# Nanobody mutations against a pentatricopeptide repeat protein

The nanobody covered a helical stretch and adjoining loops near the C-terminal end of the target, a surface mixing acidic, polar and hydrophobic side chains. The target sequence came from a pentatricopeptide repeat-containing protein of Escallonia rubra. All structures and binding outcomes here were computed, not measured.

Target: MEVLNCVINGLCKAGELRTALELFSGLPQKGLVPTVATYSMMIHGLCKGGQLERASDLVIEIEAKGCAPNVVTFNTLMRGFCHQGRRPHVIEILRKMKDRDVSPDASTASIIIDLLSKDEQHLQYLNLLPTFPRVD

Starting nanobody: QVQLQESGGGLVQPGGSLRLSCAASGDISIFRRMGWYRQSPGKQRELVATILRKGRKIHVYSVKGRFTISRENAKNAWYLQMNSLKPEDTGVYYCHARSLDGRDSWGQGTQVTVSS

A model of the two together, with the target as the first chain:
Amino acid sequence: MEVLNCVINGLCKAGELRTALELFSGLPQKGLVPTVATYSMMIHGLCKGGQLERASDLVIEIEAKGCAPNVVTFNTLMRGFCHQGRRPHVIEILRKMKDRDVSPDASTASIIIDLLSKDEQHLQYLNLLPTFPRVD
Amino acid sequence: QVQLQESGGGLVQPGGSLRLSCAASGDISIFRRMGWYRQSPGKQRELVATILRKGRKIHVYSVKGRFTISRENAKNAWYLQMNSLKPEDTGVYYCHARSLDGRDSWGQGTQVTVSS
Repeated sequence: MEVLNCVINGLCKAGELRTALELFSGLPQKGLVPTVATYSMMIHGLCKGGQLERASDLVIEIEAKGCAPNVVTFNTLMRGFCHQGRRPHVIEILRKMKDRDVSPDASTASIIIDLLSKDEQHLQYLNLLPTFPRVD
Repeated sequence: QVQLQESGGGLVQPGGSLRLSCAASGDISIFRRMGWYRQSPGKQRELVATILRKGRKIHVYSVKGRFTISRENAKNAWYLQMNSLKPEDTGVYYCHARSLDGRDSWGQGTQVTVSS
């Protein structure tokens, strides 16, 4: 799997998302089991390619296997939705992240600040992060 | 590319004050937000304060009441007034801006050392 993970990662970085998806989908037929790293690379590639619904489906799939996504995966998804201006989805993912005891980091804070830059009426969302003073 | 240049760092005793300045090489109206980050030894670079495009100021909890971000649009500059400095404020301070198109601009960093 490590060699195939390198190939999938290279395809995603090169913008060959269709080829990467075909390789990923074919792994079970080759007797190979995708790892958490494999899912993370595909989720990142899908987010970069703007296919956020499909990326969210992979997050649900990896959670069904008993593995929680890490902070990088959640941030990647939130950044994608933030770029598309889909504020409710960003906040939903942040709440989900907290429900799974995945700690927000500096990148998480940057994403939320960027979201607020576009819509300063919702500063109370800073209350979801431990780094900021409470906003009433 | 807009370039950012910090100034005002140095060595100061606990309880002292410093004022950091960030000068931009161009019109800051292209920025969605501008601010200050810091990096302590062995830690990740972290946000200290930011000013949003419409002037709303956001400070992190650890500096609220001690640090104040401000900006001067006419001078294409923003500032960080740092009062009641503590040893834990020691680090390299970077000015930062994010443009409307999402590009980040960073200064080179200025050292702030608070020693007892």

Numbering runs sequentially along each chain, without an antibody scheme. Every residue cited above 100 belongs to the target, and the rest belong to the binder. Each candidate was built on and compared with the reference, the best design up to that point.

## I58L

Binder I58, in CDR2, lay against the target's hydrophobic I113, L126 and F132. Leucine was predicted to be neutral, and the starting design remained the reference. L58 kept L126 and F132 but lost I113, while V60 gained T131 and K54 left E120. Similar size and hydrophobicity probably made the exchange tolerable.

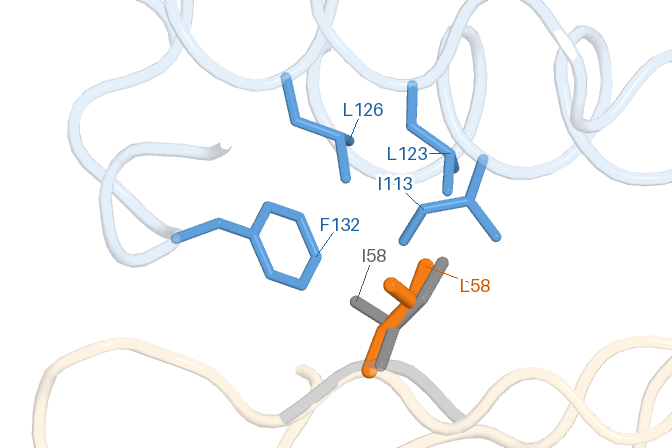
I58L beside target I113, L123, L126 and F132, with the old side chain gray, the new one orange and target residues blue. Dashes in these pictures mark polar contacts in a single prediction; the text counts only contacts that most of the models share.

## I58P

Proline replaced the same isoleucine facing I113, L126 and F132. The calculation strongly disfavored it, and no reliable pose emerged. Proline has a short reach and no backbone NH, so it may have both underfilled the patch and disturbed the strand.

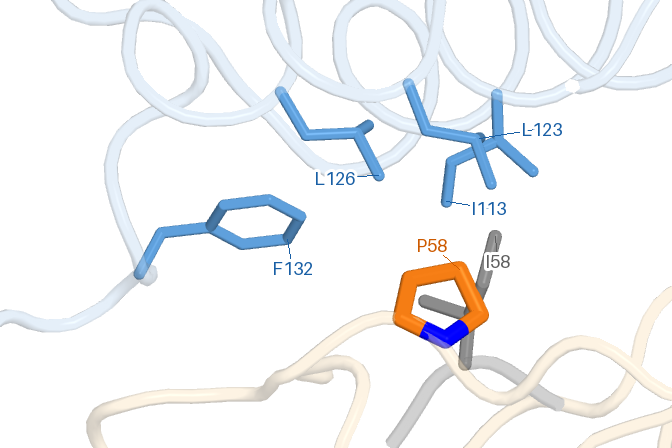
I58P with target I113, L123, L126 and F132.

## L52D

Binder L52, in CDR2, rested against target E120. Aspartate was predicted to diminish binding sharply. The complex could not be modelled with confidence, but a carboxylate beside E120 would plausibly be repelled while offering little nonpolar surface.

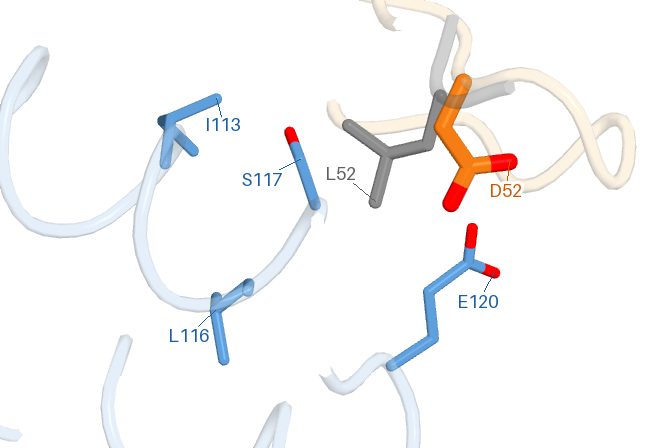
L52D laid onto the reference pose, near target I113, L116, S117 and E120.

## R53K/I58T/R98Y

In the reference, R53 grazed target E120, I58 sat on the hydrophobic patch, and R98 in CDR3 formed a salt bridge with D114. The combination was predicted to be highly deleterious and gave no dependable pose. A polar residue at 58 or the loss of charge at 98 could have contributed, but neither was isolated.

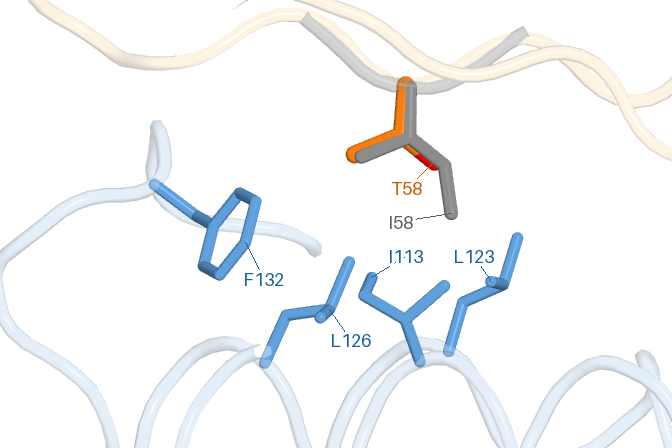
I58T from this candidate, laid onto the reference pose near target I113, L123, L126 and F132.

## I58F

Phenylalanine took the place of the isoleucine contacting I113, L126 and F132. It was disfavored by the calculation, and the binder's placement became uncertain. Given leucine's neutrality, the site appeared to need a moderate aliphatic shape as well as hydrophobicity.

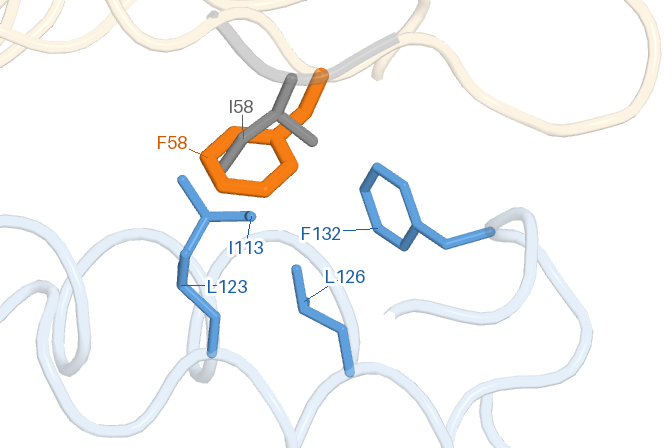
I58F with target I113, L123, L126 and F132.

## K54R

Binder K54, in CDR2, leaned on target E120. Arginine left predicted binding essentially unchanged and was not kept. R54 hydrogen-bonded to E120 through its backbone, an interaction that makes no special use of the guanidinium group.

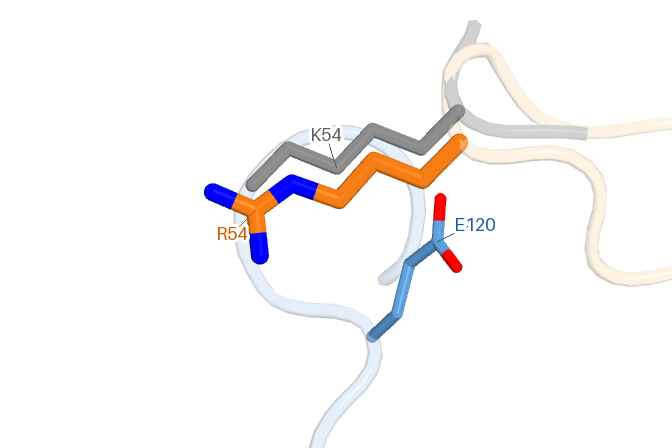
K54R beside target E120.

## R56H

Binder R56, also in CDR2, touched target L123. Histidine was predicted to boost binding, and this candidate became the reference. H56 retained L123 and added a hydrogen bond to E120. The R53 backbone also bonded to E120 and V60 reached T131, although Y61 lost F132. Closer polar pairing around E120 may have explained the gain in this setting.

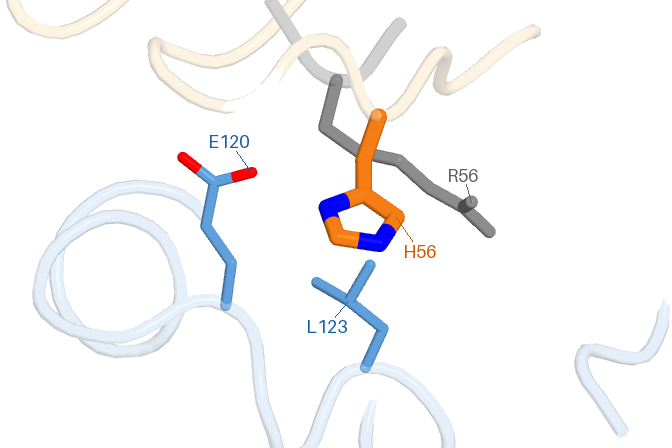
R56H with target E120 and L123.

## L52W

Binder L52, now in contact with target S117 and E120, was changed to tryptophan. The calculation disfavored this by a wide margin and found no trustworthy pose. The large indole may have been hard to accommodate in the loop as it then stood.

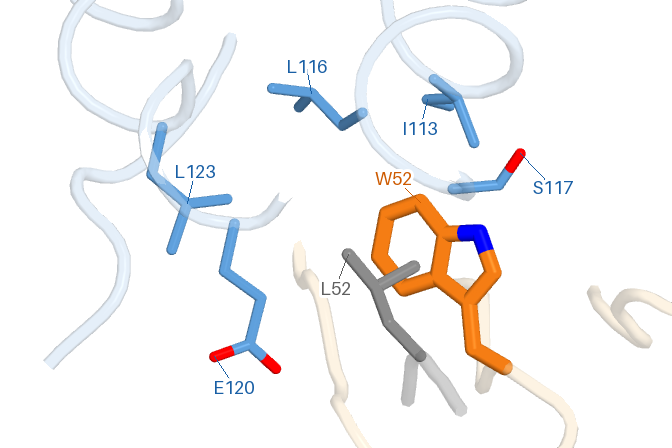
L52W amid target I113, L116, S117, E120 and L123.

## H59I

Binder H59 only brushed target F132 and P133. Isoleucine was predicted to be neutral and was not retained. I59 remained equally peripheral, though its neighbor I58 recovered contact with I113. This side chain probably lay too far from the target to matter.

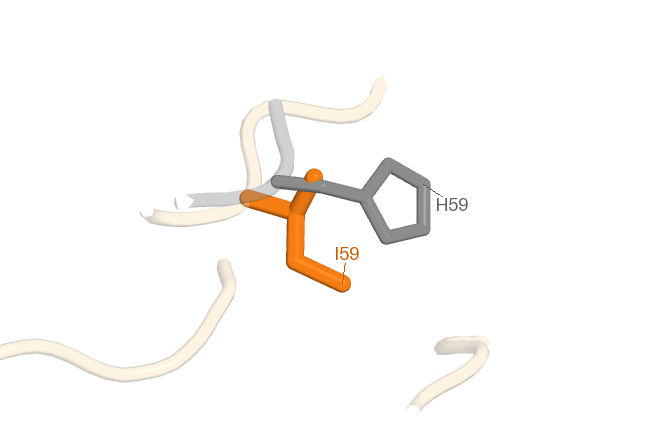
H59I, with no target residue close enough to be drawn.

## R53I

Binder R53 formed a backbone hydrogen bond to target E120. With isoleucine there, the calculation showed no real preference, so the reference stood. The bond survived and H56 settled against E120, suggesting that position 53 contributed mainly through its main chain.

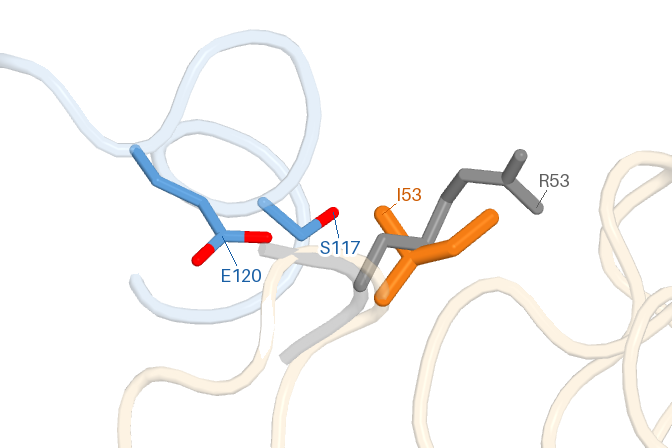
R53I near target S117 and E120.

## R98Q

Glutamine replaced binder R98, which lay against target D114 in a salt bridge. The predicted effect was neutral, and arginine stayed. Q98 hydrogen-bonded to D114, while L47 and I58 picked up I113 and Y61 regained F132. An uncharged donor, with these added contacts, seemed able to stand in for the ion pair.

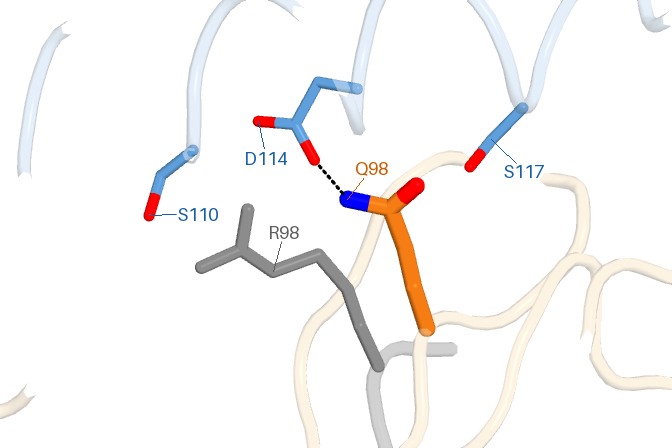
R98Q with target S110, D114 and S117.

## R33Y

Binder R33, in CDR1, contacted target I113 and formed a salt bridge with D114. Tyrosine was predicted to be beneficial and joined H56 in the new reference. Y33 lay across I113, D114 and S117 and hydrogen-bonded to D114. Framework Y37 gained a hydrogen bond to S110, and L47 and I58 closed on I113. The ring probably covered the helix better than arginine while still offering D114 a polar partner.

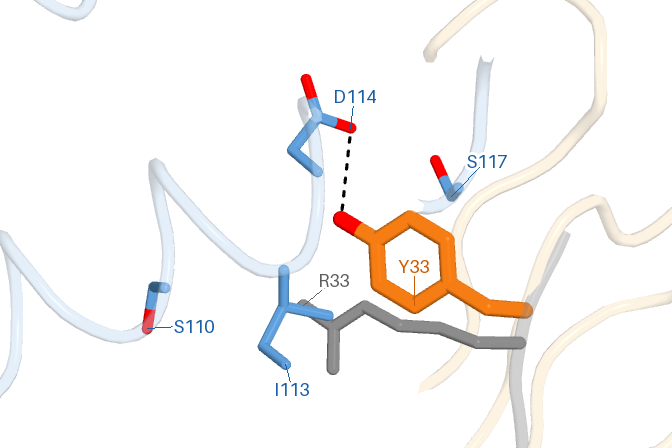
R33Y with target S110, I113, D114 and S117.

## L52I

Binder L52, still against target S117 and E120, became isoleucine. This mutation was predicted to diminish binding. I52 added contact with L116, but the K54 backbone lost its hydrogen bond to E120. Branching close to the main chain may have shifted the loop at a cost that outweighed the extra contact.

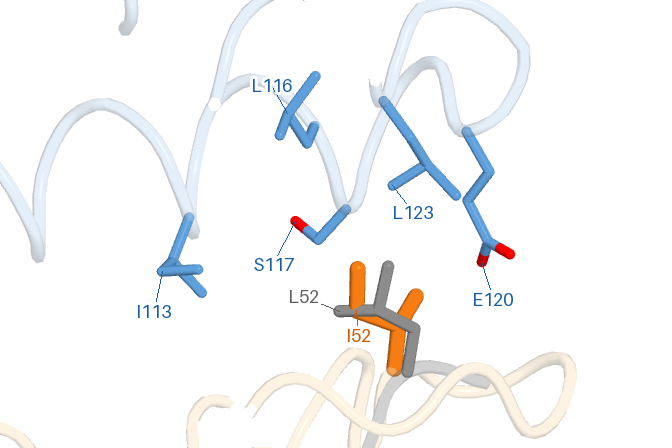
L52I amid target I113, L116, S117, E120 and L123.

## L52W with Y33 present

Tryptophan again replaced the leucine touching S117 and E120, this time in the reference carrying both Y33 and H56. It was predicted to be severely deleterious, with no well-defined pose. The change in CDR1 had apparently not helped this loop accept the indole.

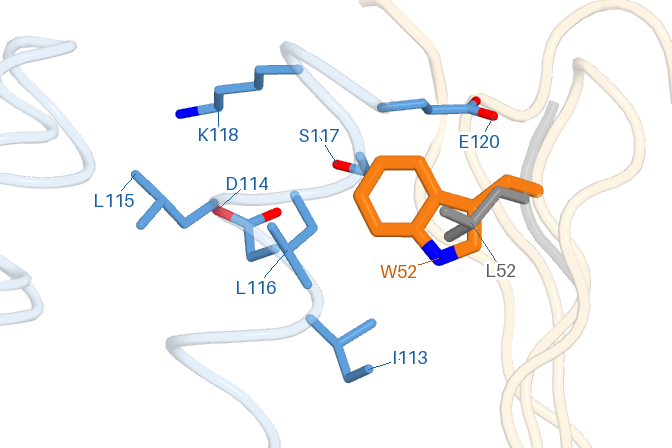
L52W laid onto the reference pose, with target residues including L116, S117 and E120.

## L52W/H56R/L100W

Binder L52 contacted target S117 and E120, H56 bonded to E120 and touched L123, and L100 in CDR3 had no persistent target contact. The triple mutation was favored by the calculation and became the reference.

W52 spanned L116, S117, E120 and L123. The restored R56 kept L123 without the hydrogen bond to E120, and W100 still made no lasting contact. R32 exchanged its packing against S117 for a hydrogen bond. Since W52 had twice been disfavored alongside H56, the flexible arginine may have made room for it. No candidate separated that possibility from an indirect effect of W100.

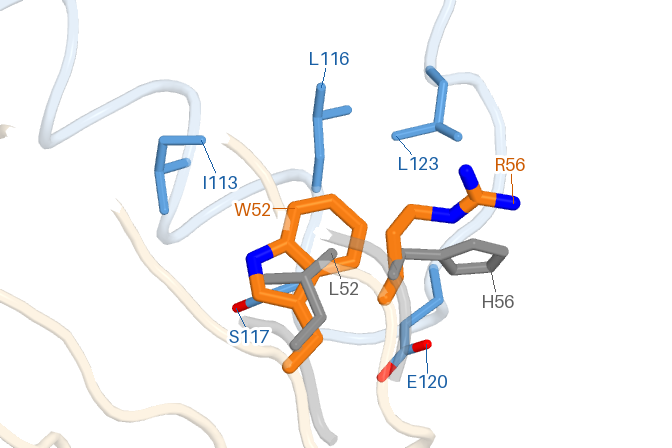
L52W and H56R with target I113, L116, S117, E120 and L123.

## R32L/Y33E/I58L

Binder R32 formed a salt bridge with target D114, hydrogen-bonded to its backbone and to S117, and touched K118. Y33 covered I113, D114 and S117, and I58 met I113, L126 and F132. Together the mutations were predicted to diminish binding greatly, and no credible pose was obtained.

I58L had been neutral in the starting design, so suspicion fell on the CDR1 pair, which removed donors to D114 and put a like charge beside it. Their separate effects remained unknown.

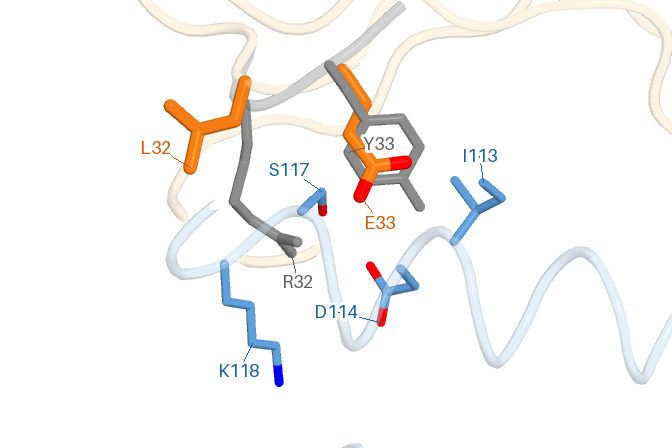
R32L and Y33E laid onto the reference pose, near target I113, D114, S117 and K118.

## What the predictions favored at this surface

The best design overall was the L52W/H56R/L100W candidate, which differed from the start by R33Y/L52W/L100W. The calculation favored it strongly over the starting nanobody, with moderate confidence in its interface.

Final nanobody: QVQLQESGGGLVQPGGSLRLSCAASGDISIFRYMGWYRQSPGKQRELVATIWRKGRKIHVYSVKGRFTISRENAKNAWYLQMNSLKPEDTGVYYCHARSWDGRDSWGQGTQVTVSS

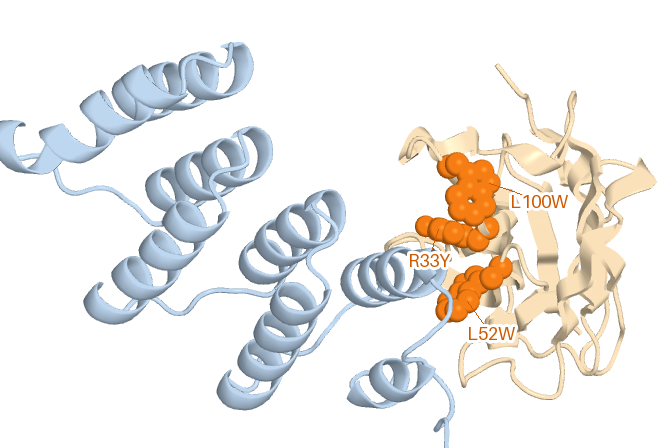
The final complex, with the target pale blue, the binder pale orange and side chains differing from the start as orange spheres.

Around target D114 and S117, the predictions favored hydrogen-bond donors: binder R32, an aromatic donor at 33, and arginine or glutamine at 98. The hydrophobic patch of I113, L126 and F132 suited isoleucine or leucine at 58. Framework L47 and V60 flanked that patch, and Y61 made a backbone hydrogen bond with T131, though these positions were never varied.

Near target L116, E120 and L123, binder positions 52 and 56 were best considered together. Leucine at 52 did better with H56 than with R56, whereas tryptophan was favored only in the company of R56 and W100. Positions 53, 54 and 59 tolerated the single substitutions tried, without predicted gain.

The calculations argued against proline or phenylalanine at 58, aspartate or isoleucine at 52, and W52 alongside H56. They also suggested avoiding acidic side chains facing target E120 and, less certainly, D114.